# Designing a minibinder for an ArsR-type helix-turn-helix protein

The target is an HTH arsR-type domain-containing protein, shown here as what may be a single domain. Its binding site is largely helical, with Met26, Gln30, Glu43, Cys44 and Tyr91 on helices and a loop running from His33 to Met36.

Target sequence: MLEDMQARASEAAGILKTMSHPERLMVLCQLVHGEMGAGQLQECSALSQSAFSQHLTVLRKHQLVKSRKESQQVFYSLADPRIEEILKALYNVFCDQ

Our 92-residue minibinder meets this site mainly through its helices 4 and 5.

Starting binder: SPSEEEIEEAEDEVERLAEEAKRAAKAGDDEAYFRTARELVESEAFKKVMEGKLAYRALKHALSGEEPDKKFVLANLNAVLNAVEVNRRKRQ

This is the structural model for those sequences.
Amino acid sequence: MLEDMQARASEAAGILKTMSHPERLMVLCQLVHGEMGAGQLQECSALSQSAFSQHLTVLRKHQLVKSRKESQQVFYSLADPRIEEILKALYNVFCDQ
Amino acid sequence: SPSEEEIEEAEDEVERLAEEAKRAAKAGDDEAYFRTARELVESEAFKKVMEGKLAYRALKHALSGEEPDKKFVLANLNAVLNAVEVNRRKRQ
Repeated sequence: MLEDMQARASEAAGILKTMSHPERLMVLCQLVHGEMGAGQLQECSALSQSAFSQHLTVLRKHQLVKSRKESQQVFYSLADPRIEEILKALYNVFCDQ
Repeated sequence: SPSEEEIEEAEDEVERLAEEAKRAAKAGDDEAYFRTARELVESEAFKKVMEGKLAYRALKHALSGEEPDKKFVLANLNAVLNAVEVNRRKRQ
């Protein structure tokens, strides 16, 4: 019982910590309805290509997104179905009056 | 319920307006950008295609203020375009 509660809290905290950066949250918001190419995702960022790529790497390492390669392009999609549910909760709090 | 043809027509209109808004944003024409994005969210096509999806409420909210966040609006336009693309692939 206690171990299970601690494991769930640790997992949730890890997800929230990874999501908390504005650049990463913006990426996740763009992916809610389907995959998107890395170049298209970067359109909303003022970061250099290398700095932006590091954020995508963080998201992938923590299994919030997954990638696939097609030809010379990389496409990202949500890997954890809980991310959409978390984003929905955020929208209900901040965007729904 | 709308027919498959009516949905496809609405998706084409949503895509046209979203891409037009993005072109205006890339051209630095913020007035045209926000005007076109508002036209999109007020359209029956947008409601028909996007109602019930997260990007529907998010894009409408992003455009509701006096000074919309240009990058946040763009992120939601991309989410809308992705939703259209996913729907088309499911019909193929």

Every structure and outcome here is computed; none is measured. Each mutant is built from the working design, the best so far, and judged against it. Swaps always name binder residues.

## 1. K22Y

Would ordering K22Y give us a better binder than we have now?

Prediction: No, a worse one. Lys22, on binder helix 1, forms a salt bridge with the target's Glu43. Tyrosine still hydrogen-bonds to that glutamate and lies against it, but a neutral ring is probably a poor substitute for the opposite charge.

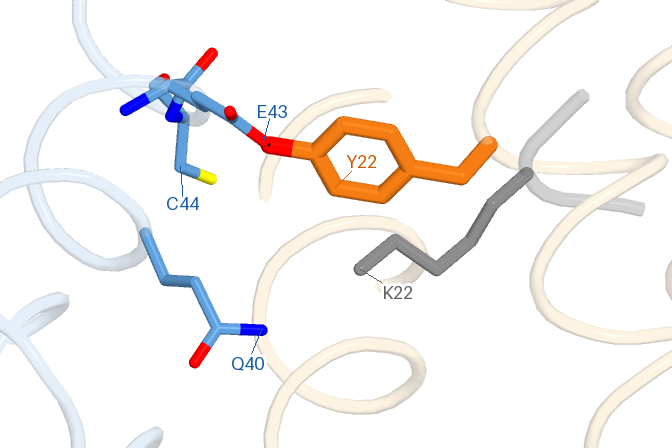
K22Y beside target Gln40, Glu43 and Cys44, with the old side chain gray, the new one orange and target residues blue. Here and below, any dashes link polar atoms that lie close in one sampled model; the text counts only contacts that most of the models share.

## 2. R57L and H61L

Would R57L with H61L make the binder better?

Prediction: Probably not; it looks far worse. On binder helix 4, Arg57 hydrogen-bonds to target Asn92 and pairs with Asp96, while His61 rests on target Cys95. The mutant cannot be placed reliably on the target. Leucine cannot supply those polar bonds, though either swap could be responsible.

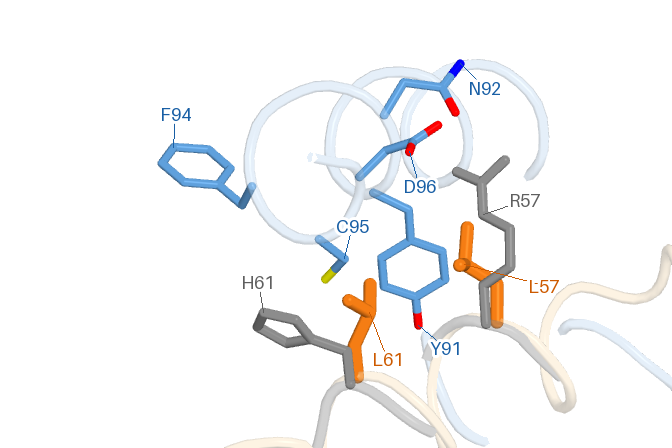
R57L and H61L laid onto the working design's pose, near target Tyr91, Asn92, Cys95 and Asp96.

## 3. A79Q and A83R

True or false: would A79Q with A83R impair recognition of the target?

Prediction: True, and severely. On binder helix 5, Ala79 sits against target Gln30 and Ala83 against target His33. With both enlarged, no dependable binding arrangement emerges. Crowding is plausible, but we cannot assign it to one position.

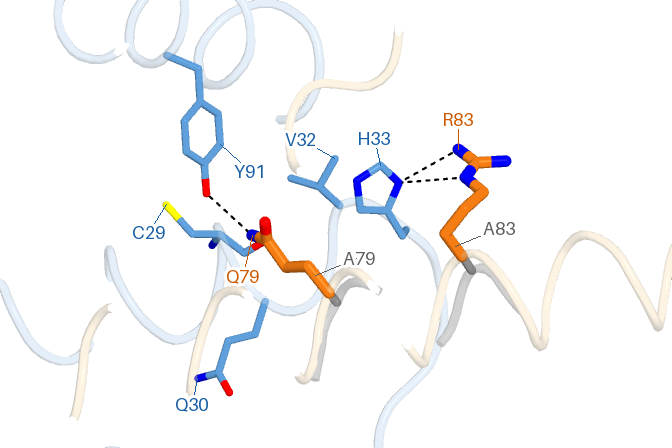
A79Q and A83R with target Cys29, Gln30, Val32, His33 and Tyr91.

## 4. R57K

What happens to binding in the R57K mutant?

Prediction: It likely stays put. Lysine on helix 4 keeps the salt bridge to target Asp96 and gives up the hydrogen bond to Asn92. That bond seems dispensable while the positive charge remains. With nothing gained, the working design keeps arginine.

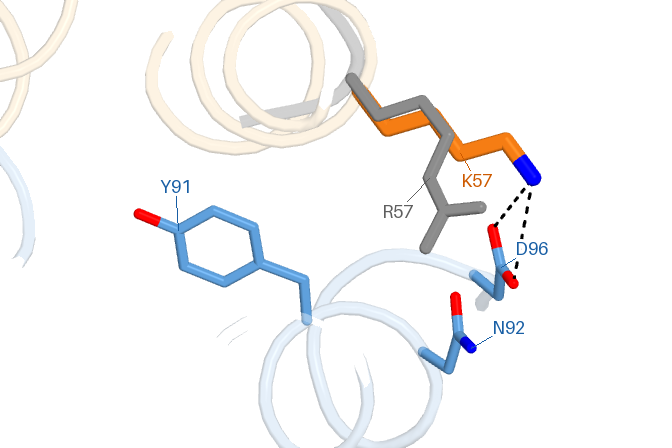
R57K beside target Tyr91, Asn92 and Asp96.

## 5. A55L

What happens to binding when the binder carries A55L?

Prediction: It probably deteriorates sharply. Ala55, on binder helix 4, hydrogen-bonds through its backbone to target His33. Leucine has the same backbone, yet the mutant finds no convincing fit. Perhaps its bulk prevents the close approach that bond requires.

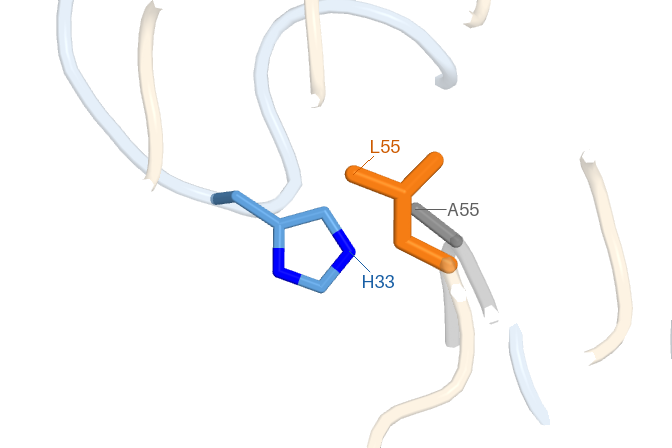
A55L beside target His33.

## 6. L54P and L74K

Would ordering L54P with L74K get us a better binder?

Prediction: No, a worse one. Binder Leu54, on helix 4, nestles against target Val32, Lys88 and Tyr91; binder Leu74, on helix 5, meets target Glu43 and Cys44. The mutant's placement is uncertain. Proline may distort its helix, and lysine puts charge where a hydrocarbon was packing, but their effects cannot be separated here.

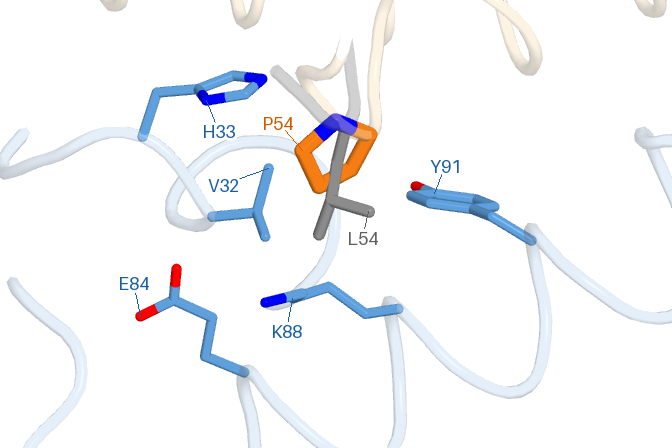
L54P among target Val32, His33, Glu84, Lys88 and Tyr91.

## 7. A83H

Would A83H make the binder better?

Prediction: Probably not; it looks unchanged. Histidine on helix 5 leans on target His33 just as alanine does. This position apparently has room for a larger side chain, so size here alone is unlikely to explain mutant 3. Alanine stays.

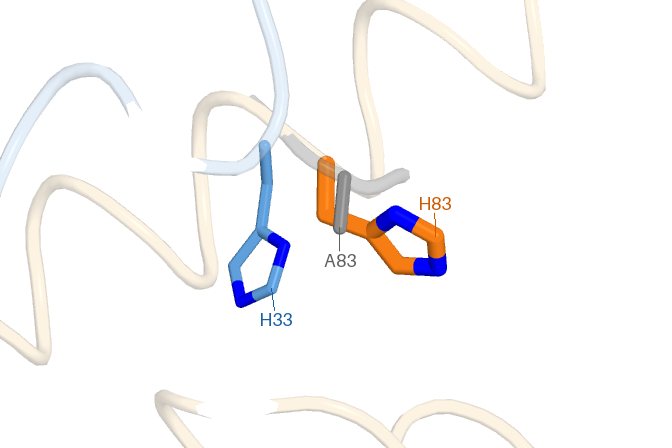
A83H next to target His33.

## 8. L74P

True or false: would L74P impair recognition?

Prediction: True, recognition would suffer. Leucine lies against both Glu43 and Cys44 of the target, whereas proline reaches only Cys44. Proline also lacks the backbone hydrogen that helices use for bonding, so it may unsettle binder helix 5.

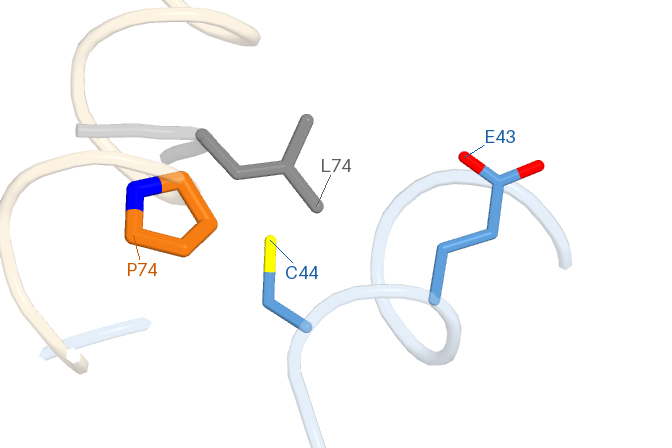
L74P beside target Glu43 and Cys44.

## 9. K53H

What happens to binding in the K53H mutant?

Prediction: It likely goes down. Lys53, in a binder loop, lies along target His33. With histidine, the complex is too uncertain to read. Lysine's flexible chain or its charge may suit this spot better than a short ring.

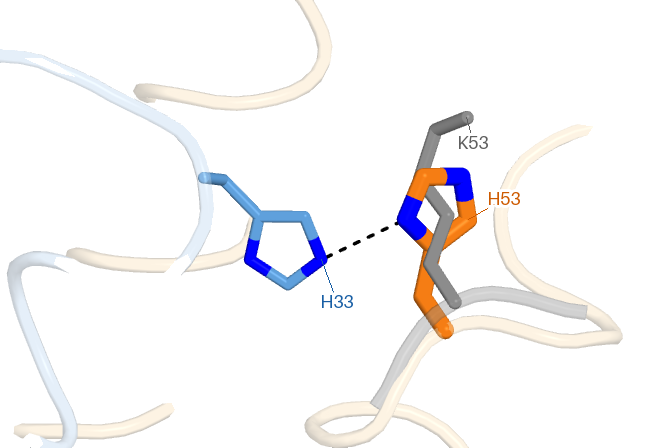
K53H near target His33.

## 10. K71S

What happens to binding when the binder carries K71S?

Prediction: It probably stays level. Lys71, on binder helix 5, rests against target Cys44, and serine instead hydrogen-bonds to that residue's backbone, apparently an even trade. Binder Arg89 also loses its close approach to the like-charged target Arg68, with no net benefit. Serine is not carried forward.

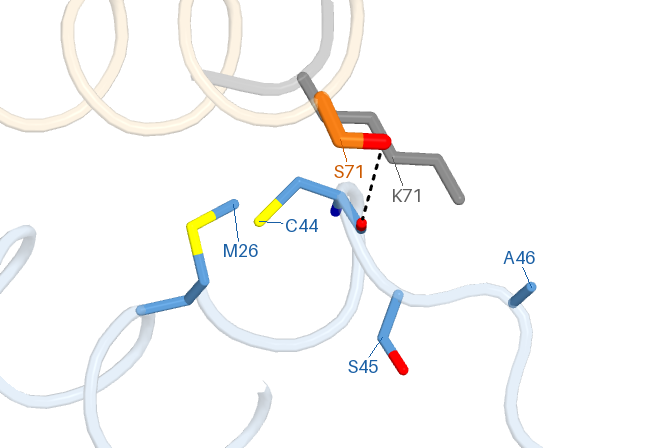
K71S with target Met26, Cys44, Ser45 and Ala46.

## 11. L54R

Would ordering L54R give us a better binder?

Prediction: No, a far worse one. Leucine fits among target Val32, Lys88 and Tyr91, while arginine leaves the binder without a credible placement. That patch offers largely nonpolar surface beside a positive lysine, probably a poor home for another positive charge.

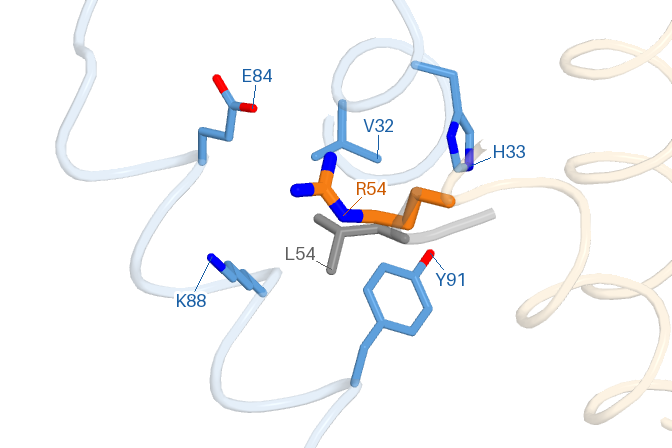
L54R among target Val32, His33, Glu84, Lys88 and Tyr91.

## 12. K53E

Would K53E make the binder better?

Prediction: Probably not; it looks worse. Glutamate keeps the loop's contact with target His33, and binder Arg89 no longer sits close to target Arg68, so the contacts do not explain the loss. Together with K53H, it suggests a preference for positive charge here.

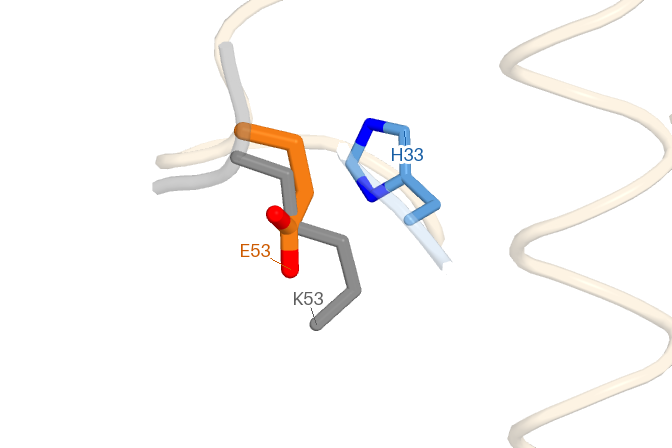
K53E near target His33.

## 13. H61F and N78R

True or false: would H61F with N78R impair recognition?

Prediction: True, by a wide margin. Binder His61 touches target Cys95, while binder Asn78, on helix 5, hydrogen-bonds to target Gln30 and lies against Met36. No trustworthy complex emerges for the mutant. Arginine may be too long for the asparagine's niche, though phenylalanine could also contribute.

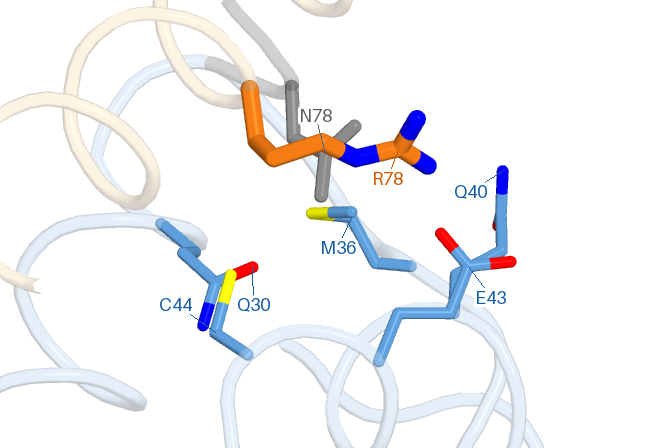
N78R with target Gln30, Met36, Gln40, Glu43 and Cys44.

## 14. N78T

What happens to binding in the N78T mutant?

Prediction: It likely goes down. With position 78 changed alone, the binder's placement again becomes doubtful. Threonine is polar, but shorter and branched, and probably cannot reproduce the amide's hydrogen bond to target Gln30 or its fit against Met36.

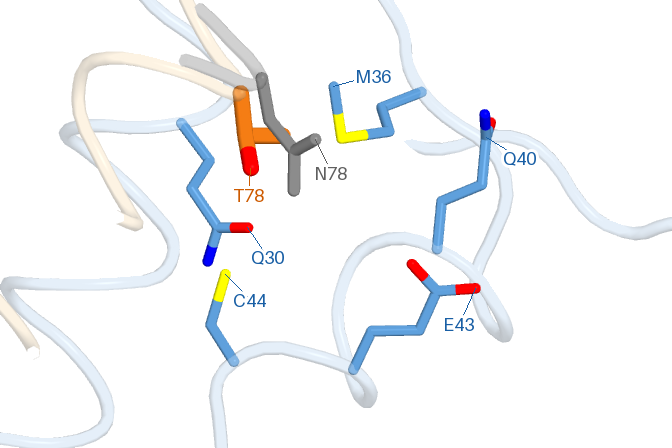
N78T with target Gln30, Met36, Gln40, Glu43 and Cys44.

## 15. K71R

What happens to binding when the binder carries K71R?

Prediction: It probably improves. Where lysine simply rests on target Cys44, arginine hydrogen-bonds to that residue's backbone and forms a salt bridge with target Glu23. Serine makes the backbone bond without a gain, so the advantage likely comes from arginine's broad, charged tip reaching the glutamate as well. K71R joins the working design.

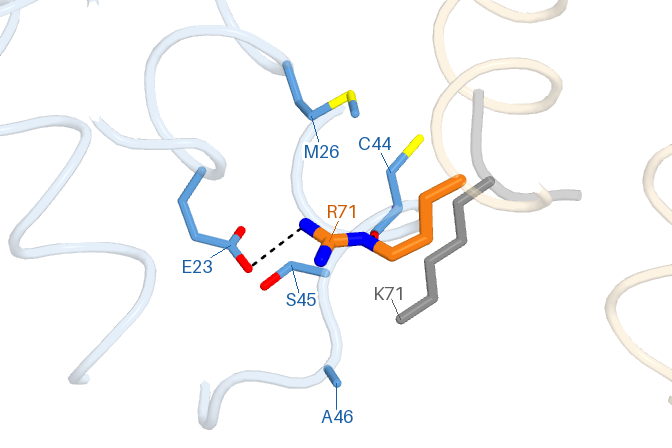
K71R with target Glu23, Met26, Cys44, Ser45 and Ala46.

## 16. N78K and R89Y

Would ordering N78K with R89Y give us a better binder than we have now?

Prediction: No, a far worse one. On helix 5, binder Asn78 hydrogen-bonds to target Gln30 and sits against it and Met36, while binder Arg89 pairs with target Glu35. The mutant has no reliable docking position. Losing the asparagine fits the earlier setbacks, but losing the salt bridge may matter too.

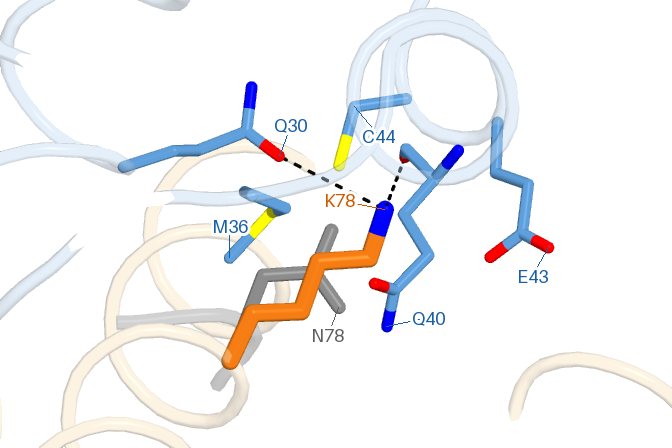
N78K with target Gln30, Met36, Gln40, Glu43 and Cys44.

## 17. A58G and N82G

Would A58G with N82G make the binder better?

Prediction: Probably, yes, and by a lot. On helix 4, binder Ala58 presses against target Tyr91, which glycine only grazes. On helix 5, binder Asn82 hydrogen-bonds to the backbone of target Gly34 and Glu35 and rests on Gly34 and Met36; glycine merely brushes His33, Gly34 and Met36.

How could less contact help? Binder Leu54 gains a backbone hydrogen bond to target His33 and packing against Leu87, and binder Phe72 now reaches target Cys95. Meanwhile, binder Lys22 loses its salt bridge to target Glu43, and Leu54 leaves target Val32. Trimming the side chains may let the helices settle into a better fit, though neither swap can be credited alone. Both are kept.

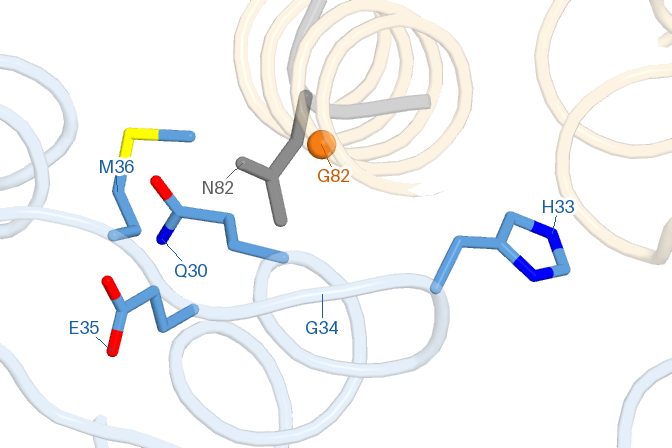
N82G beside target Gln30, His33, Gly34, Glu35 and Met36.

## What does this target want from a binder?

The best design carries A58G, K71R and N82G. It is predicted to bind far better than the starting design, and its interface is modelled with confidence.

Final binder: SPSEEEIEEAEDEVERLAEEAKRAAKAGDDEAYFRTARELVESEAFKKVMEGKLAYRGLKHALSGEEPDKRFVLANLNAVLGAVEVNRRKRQ

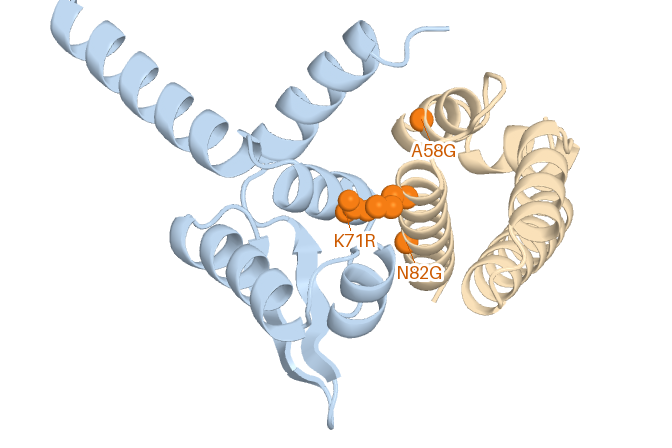
The final complex, with the target pale blue, the binder pale orange and the swaps A58G, K71R and N82G as orange spheres.

Around binder helix 4, the predictions favor a nonpolar Leu54 against target Leu87, Lys88 and Tyr91, with Lys53 and a small Ala55 beside target His33. Binder position 57 accepts arginine or lysine, and His61 meets target Phe94 and Cys95.

On helix 5, they favor Arg71 spanning target Glu23 and Cys44, leucine at 74 against Cys44, and the amide of Asn78 bonded to target Gln30. Binder Phe72 adds nonpolar contact with target Met26 and Cys95, though no swap tests it. Position 83 accepts alanine or histidine, and glycines at 58 and 82 are favored as a pair.

The predictions argue against arginine at binder position 54, bulk at 55, proline in the contacting helices, and replacing Lys53 or Asn78. They also suggest judging the interface as a whole, since giving up local contacts can allow a better fit elsewhere.